# Designing a minibinder for a clostridial SleB domain protein

The target is a cell wall hydrolase SleB domain-containing protein from Clostridia.

Target sequence: MLPGQVLRVTADKILPVNEEELRLIARVINAEARGESFIGKVAVGAVIVNRLRHPAFPKTVREVIFQCTNGIYEFTPVADGSINLEPDEDAFRAAELAVRGVDPTNGALFFYNPQTARDQWIRTLPVTVAIGNHVFAVNTVTNI

Starting binder sequence: QLTREEVVRKLRRIYKRKKKRMKKENGGKLDKDQWAELERYIFLKAIEAFEKNGLPEGGVYKLLQKIMNQ

The two are predicted to dock like this:
């Protein structure tokens, strides 16, 4: 039976999400990456997906997006309400690619705009790539 | 089936061909939005090619920058 049989395991990079979860990811992309290139939008979505897969972060889309640490939301659009704006078409398409495992950031868990970010700690993190106005980074502690 | 190097060469040809066509259709020049559309086009082609050939997608953005000379 088994000569020549090849068992292919396609990449486990697809994140199964329901429609509500996909829309929530798209809302974050829309708010965080308005004016960014399409690749820059996919990159923001990829950070959300990377967190979902990382044991140091919550396990559901909603928990990751609404994560609040010491009174500070991880995603500013949650705090200022811009997450409630309707996502545009590109934000939805970027979310779809991100949940399929497309990651232009090489595994980033953080991003920031170096022109506006006030958090000095995030600026110390190892950078994986800069895309548009965002810098994408990992945490050396979470990179083991 | 294709190696990473063969895929990269194919993507360079696809990029150059699409860029030439878009410029011909637009009087020899591309504006900011058209350059962004070309970038999106080649990005999606790269993802498709890597998936088809079973290649890891690590560094895809840096590869696209090299293809586009940015």

All structures and binding outcomes here are predictions from a modelled interface, not measurements.

## Helices 2 and 3 against the target

What does R40K/G58Q/Y61R do to the starting binder, our first baseline?

Result: Predicted binding is about the same, so the baseline stays. On binder helix 2, K40 preserves arginine's packing against target F38 and its salt bridge to target D90. On helix 3, R61 gives up target I39 but still reaches the target's strand residues V129 and I131, suggesting that a long side chain can partly stand in for tyrosine.

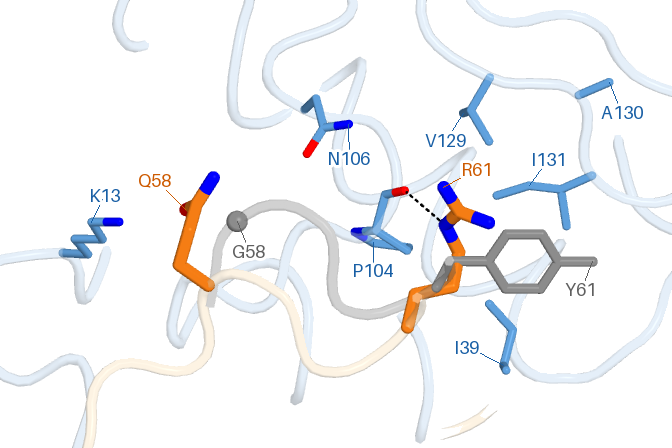
Y61R and G58Q near target K13, I39, N106, V129 and I131, with old side chains gray, new ones orange and target residues blue. Each close-up shows one of several predicted models, with close polar atoms joined by dashes; a bond that most other predictions lack is treated as absent in the text.

How does R40Q/L44Y/E51K/V60L compare?

Result: It is a large predicted loss. Binder Y44 adds packing against target F38 and L97, but positions 40 and 51 lose their salt bridges to target D90 and R100, and position 60 leaves target P104. These losses may together outweigh the new aromatic contact.

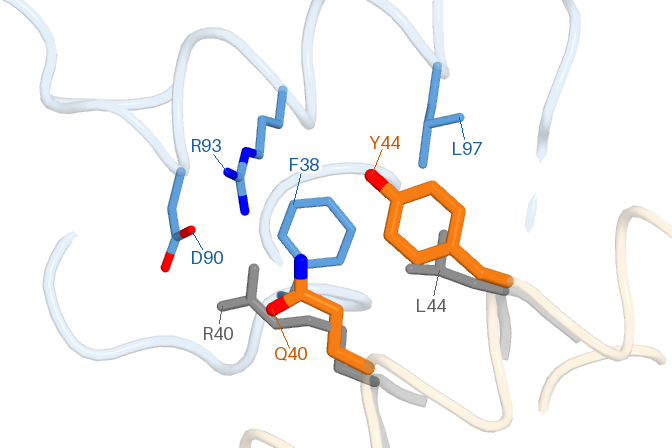
R40Q and L44Y beside target F38, D90, R93 and L97.

What happens with K32R/A36E/K62Q?

Result: This variant is predicted to strengthen binding and becomes the baseline. Binder E36 rests against target S37, where alanine had no stable contact. Q62 replaces a lysine that only grazed the target and hydrogen-bonds to target N106, while binder Y61 picks up target P104. R32 has no lasting partner, and no single edit can be credited.

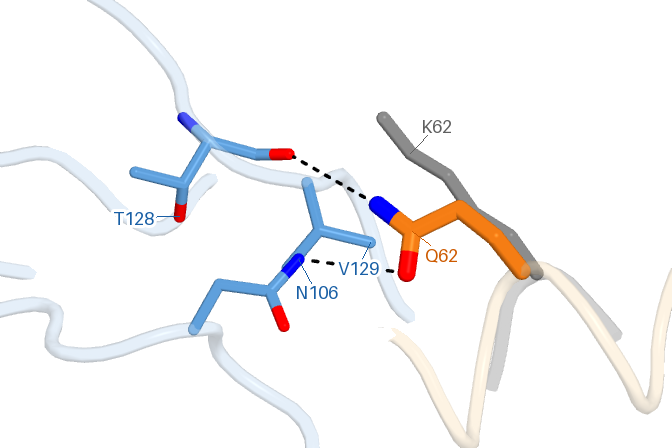
K62Q beside target N106, T128 and V129.

## The loop leading into helix 3

Does G58K alone make a difference?

Result: Predicted binding is essentially unchanged, and the edit is not kept. Like glycine, lysine at this loop position only brushes target N106.

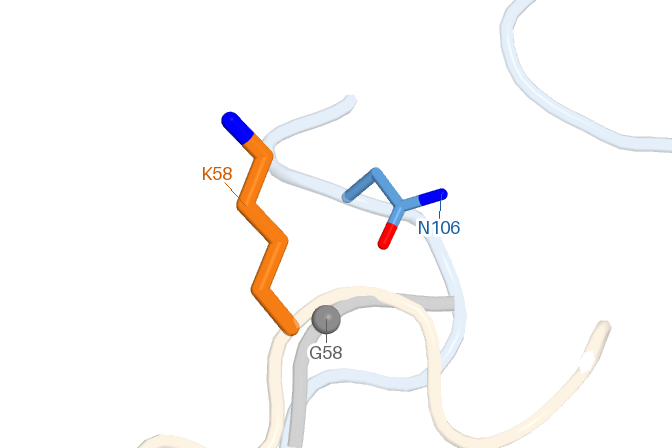
G58K near target N106.

What about E57M/Y61L/Q62L?

Result: The variant is expected to be a much weaker binder. L61 holds on to target I39 and P104 but loses V129 and I131, and the L62 side chain cannot hydrogen-bond to target N106. Binder position 57 makes only glancing contact either way. Shorter reach and lost polarity on helix 3 are plausible causes.

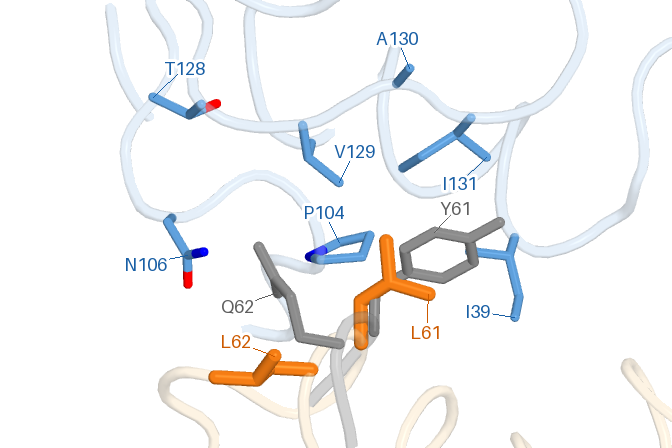
Y61L and Q62L among target I39, P104, N106, V129 and I131.

How does E57T fare on its own?

Result: It is a predicted gain and is carried into the baseline. Glutamate only skimmed the target, whereas T57 packs against target D12 and hydrogen-bonds to it through both backbone and side chain. Neighbouring binder P56 settles on target A11, and binder L44 on target F38. The small hydroxyl side chain seems to anchor the loop, enough to offset binder F43 losing target V42 and V102, and binder Q62 losing its bond to target N106.

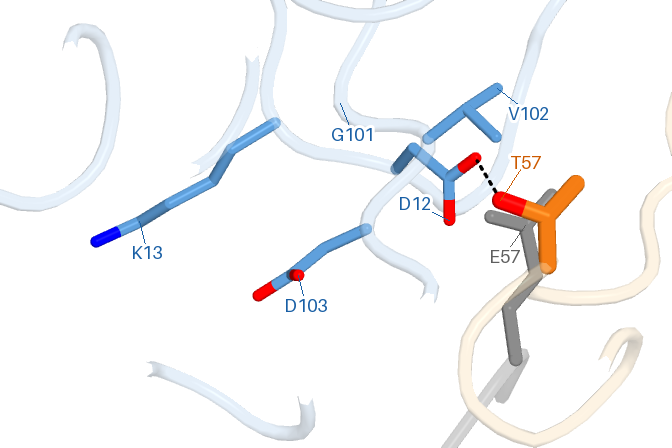
E57T with target D12, K13, G101, V102 and D103.

## Helix 2 around target F38

What comes of E5R/L11F/Y15F/R40D?

Result: The combination is predicted to impair binding. Binder D40 trades the salt bridge with target D90 for packing on target S37 and hydrogen bonds to the backbone of target F38 and I39. Elsewhere, binder G58 gains hydrogen bonds while E39 and P56 lose their packing. The helix 1 edits sit away from the target, so the contacts do not reveal which edit is responsible.

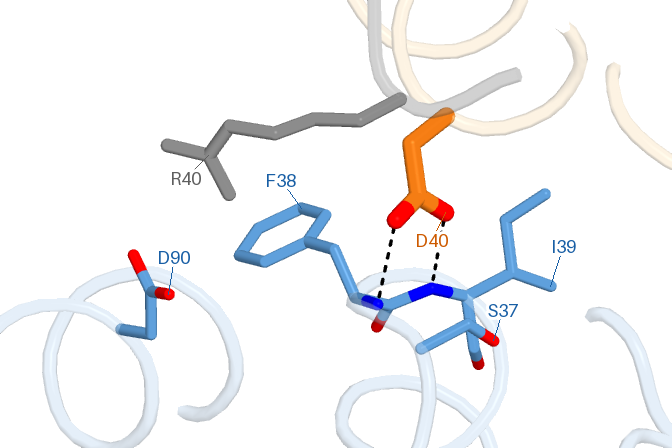
R40D beside target S37, F38, I39 and D90.

And the single edit L44H?

Result: It is predicted to weaken binding. Histidine lies against target F38 just as leucine does, so no missing contact explains the loss. A polar ring may simply suit this hydrophobic spot less well.

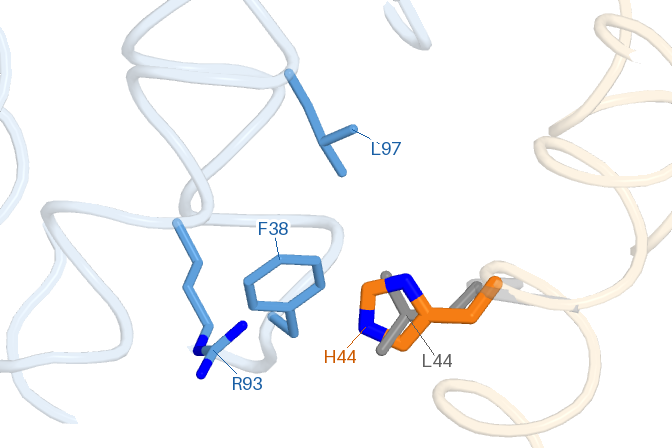
L44H beside target F38, R93 and L97.

## The loop and its flanking helices

Where does E51D/T57L/Y61F/Q62A lead?

Result: It brings a large predicted loss, and the binder shifts on the target. D51 retains the salt bridge to target R100, but L57 abandons target D12 for R100 and V102, and A62 loses the faint contacts of glutamine. F61, like leucine earlier, misses target V129 and I131. Losing both the loop anchor and the strand contacts probably matters.

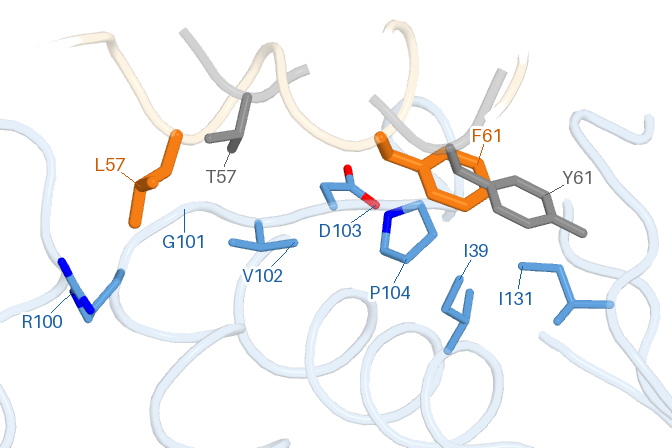
Y61F and T57L with target I39, R100, V102, P104 and I131.

What is the effect of L11M/D31N/G58K?

Result: Modelled binding holds level, and the baseline stands. Binder positions 11 and 31 remain off the interface, and K58, like glycine, only grazes target D12.

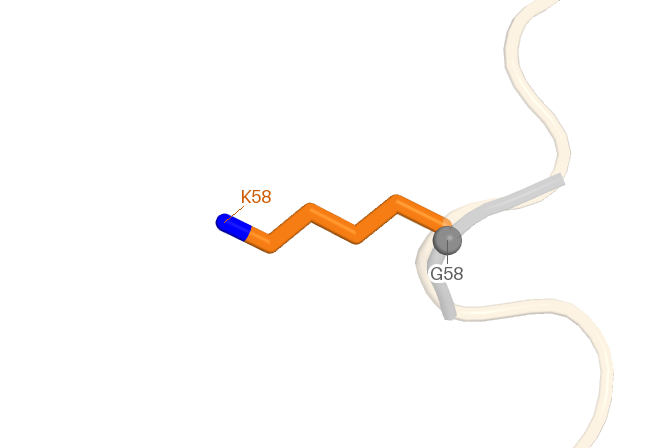
G58K, with no target residue close enough to draw.

How does the binder respond to E39A/L44R/L55I/G58D?

Result: These edits are predicted to impair binding severely. The variant cannot be placed reliably, so its contacts are unknown. In the baseline, E39 lies against target I39 and L44 against target F38, while positions 55 and 58 make little contact. Trimming E39 and putting a charge at 44 could disrupt that packing.

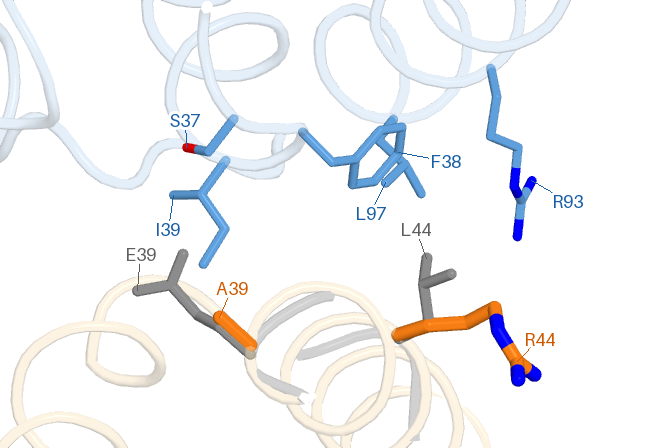
L44R and E39A, laid onto the baseline's pose, near target S37, F38, I39, R93 and L97.

What does K18E/R21K/R40D/G58K bring?

Result: The variant is expected to be a stronger binder, and all its edits enter the baseline. D40 again exchanges the salt bridge to target D90 for packing on target S37 and bonds to the backbone of target F38 and I39. These residues begin a helix, where exposed backbone NH groups generally welcome a carboxylate. Binder Q62 gains a bond to the backbone of target P104, and binder F43 swaps target F38 for V102. E18, K21 and K58 make little or no contact. Since R40D also appeared in a predicted loss, the accompanying edits seem to matter.

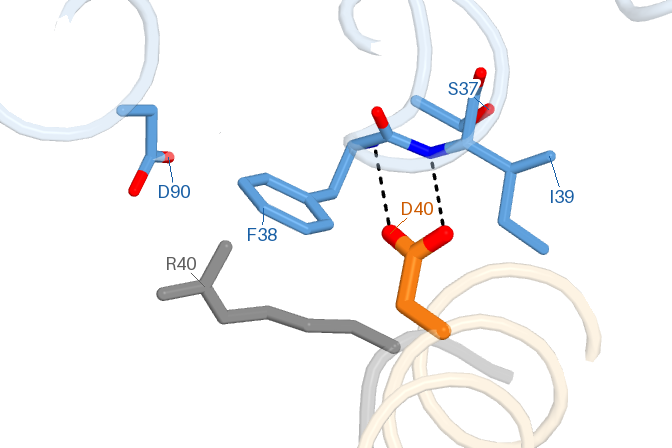
R40D with target S37, F38, I39 and D90.

How does L44V/I47Y/T57K perform?

Result: It is predicted to weaken binding sharply, and the binder moves. The shorter V44 scarcely reaches target F38, while Y47 keeps isoleucine's contact with target V102. K57 bonds to the backbone of target R100 instead of holding target D12, which again suggests that the threonine anchor is hard to replace.

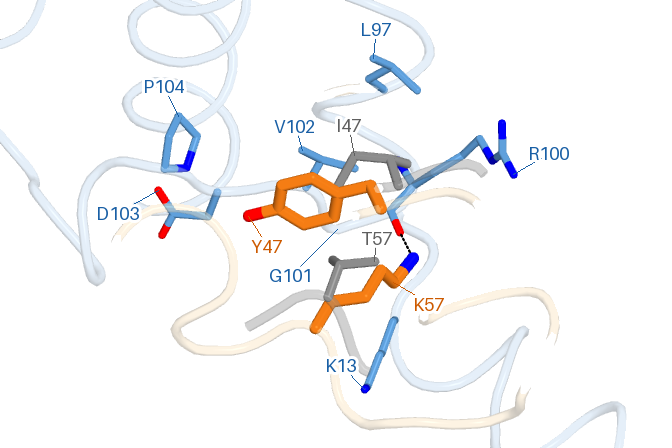
T57K and I47Y near target K13, L97, R100, V102 and P104.

## The outer surface and contact face of the helices

Does Y15F/R17K/R32K/E37D change anything?

Result: There is no appreciable predicted change, and the baseline is retained. These conservative edits fall on helix 1 and helix 2 positions that have no stable target contact before or after.

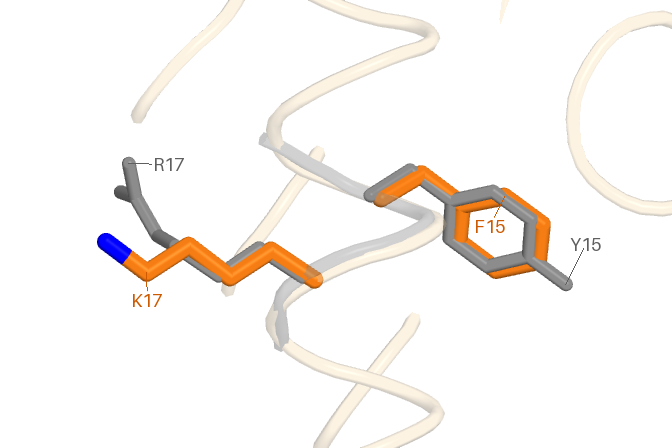
Y15F and R17K, with no target residue near enough to show.

What happens when helix 2 takes E39R/F43L/L44F?

Result: A large loss is predicted, with no dependable bound arrangement. The baseline residues cover target F38, I39 and V102. Positions 43 and 44 stay hydrophobic, so shape may matter, though the charge reversal at 39 could equally be responsible.

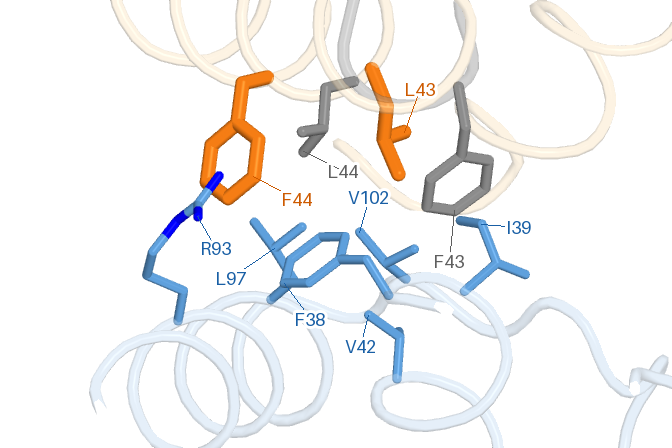
L44F and F43L among target F38, I39, V42, L97 and V102.

What about E39S/F43R/G54F/K58R?

Result: This variant is expected to be a far weaker binder, and its placement is uncertain. It shortens binder E39 and puts a charge where F43 met target I39 and V102, probably a poor match for those hydrophobic residues. Loop positions 54 and 58 had only marginal contacts, but replacing glycine could also strain the loop.

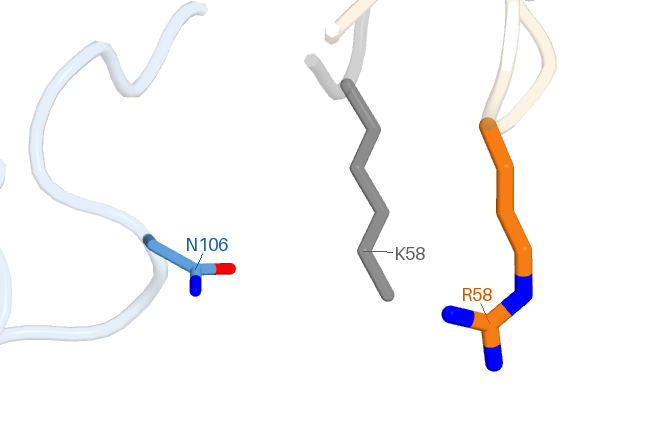
K58R, laid onto the baseline's pose, near target N106.

How does E36Q/E51I/Y61S compare?

Result: It is predicted to weaken binding greatly, and no trustworthy pose emerges. In the baseline, E36 touches target S37, E51 pairs with target R100, and Y61 spans target I39, P104, V129 and I131. Isoleucine cannot form the salt bridge, and serine is probably too small to cover tyrosine's patch.

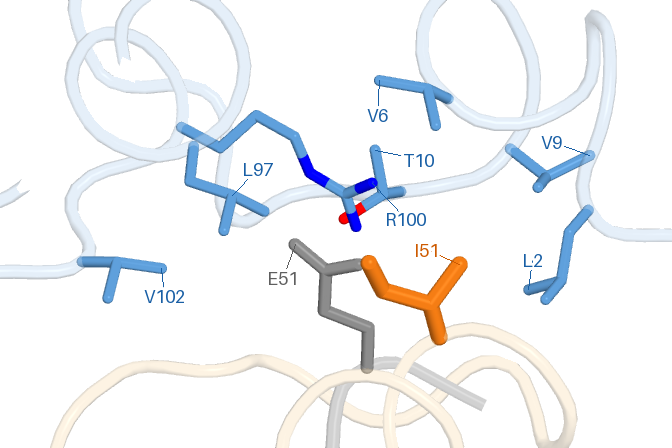
E51I near target V9, T10, L97, R100 and V102.

## The whole interface

The best design overall carries K18E/R21K/K32R/A36E/R40D/E57T/G58K/K62Q. It is expected to be a much stronger binder than the start, and its interface is modelled with confidence.

Final binder sequence: QLTREEVVRKLRRIYKREKKKMKKENGGKLDRDQWEELEDYIFLKAIEAFEKNGLPTKGVYQLLQKIMNQ

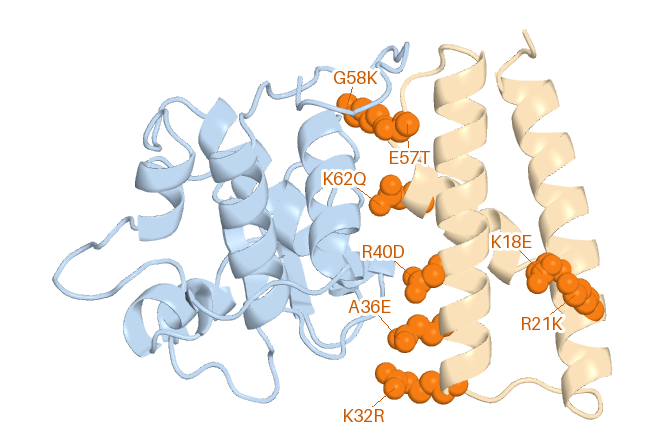
The final complex, with the target pale blue, the binder pale orange and side chains that differ from the start as orange spheres.

The predictions favor a hydrophobic face on binder helix 2, with F43, L44 and I47, joined by E39, covering target F38, I39 and V102. On helix 3 they favor a side chain at 61, such as tyrosine, long enough to reach target V129 and I131.

Around that core they favor well-placed polar groups. The clearest is binder T57 against target D12, a predicted gain from a single edit. Support is less direct for binder E36 against target S37, D40 at the start of the target helix, E51 paired with target R100, and Q62 bonded to the target backbone.

The predictions argue against histidine at binder position 44 and, from combined edits, against other replacements of L44, F43, E39 or T57, shortening Y61, or removing the acid at 51. Lysine at 58 and conservative edits away from the interface appear to be tolerated.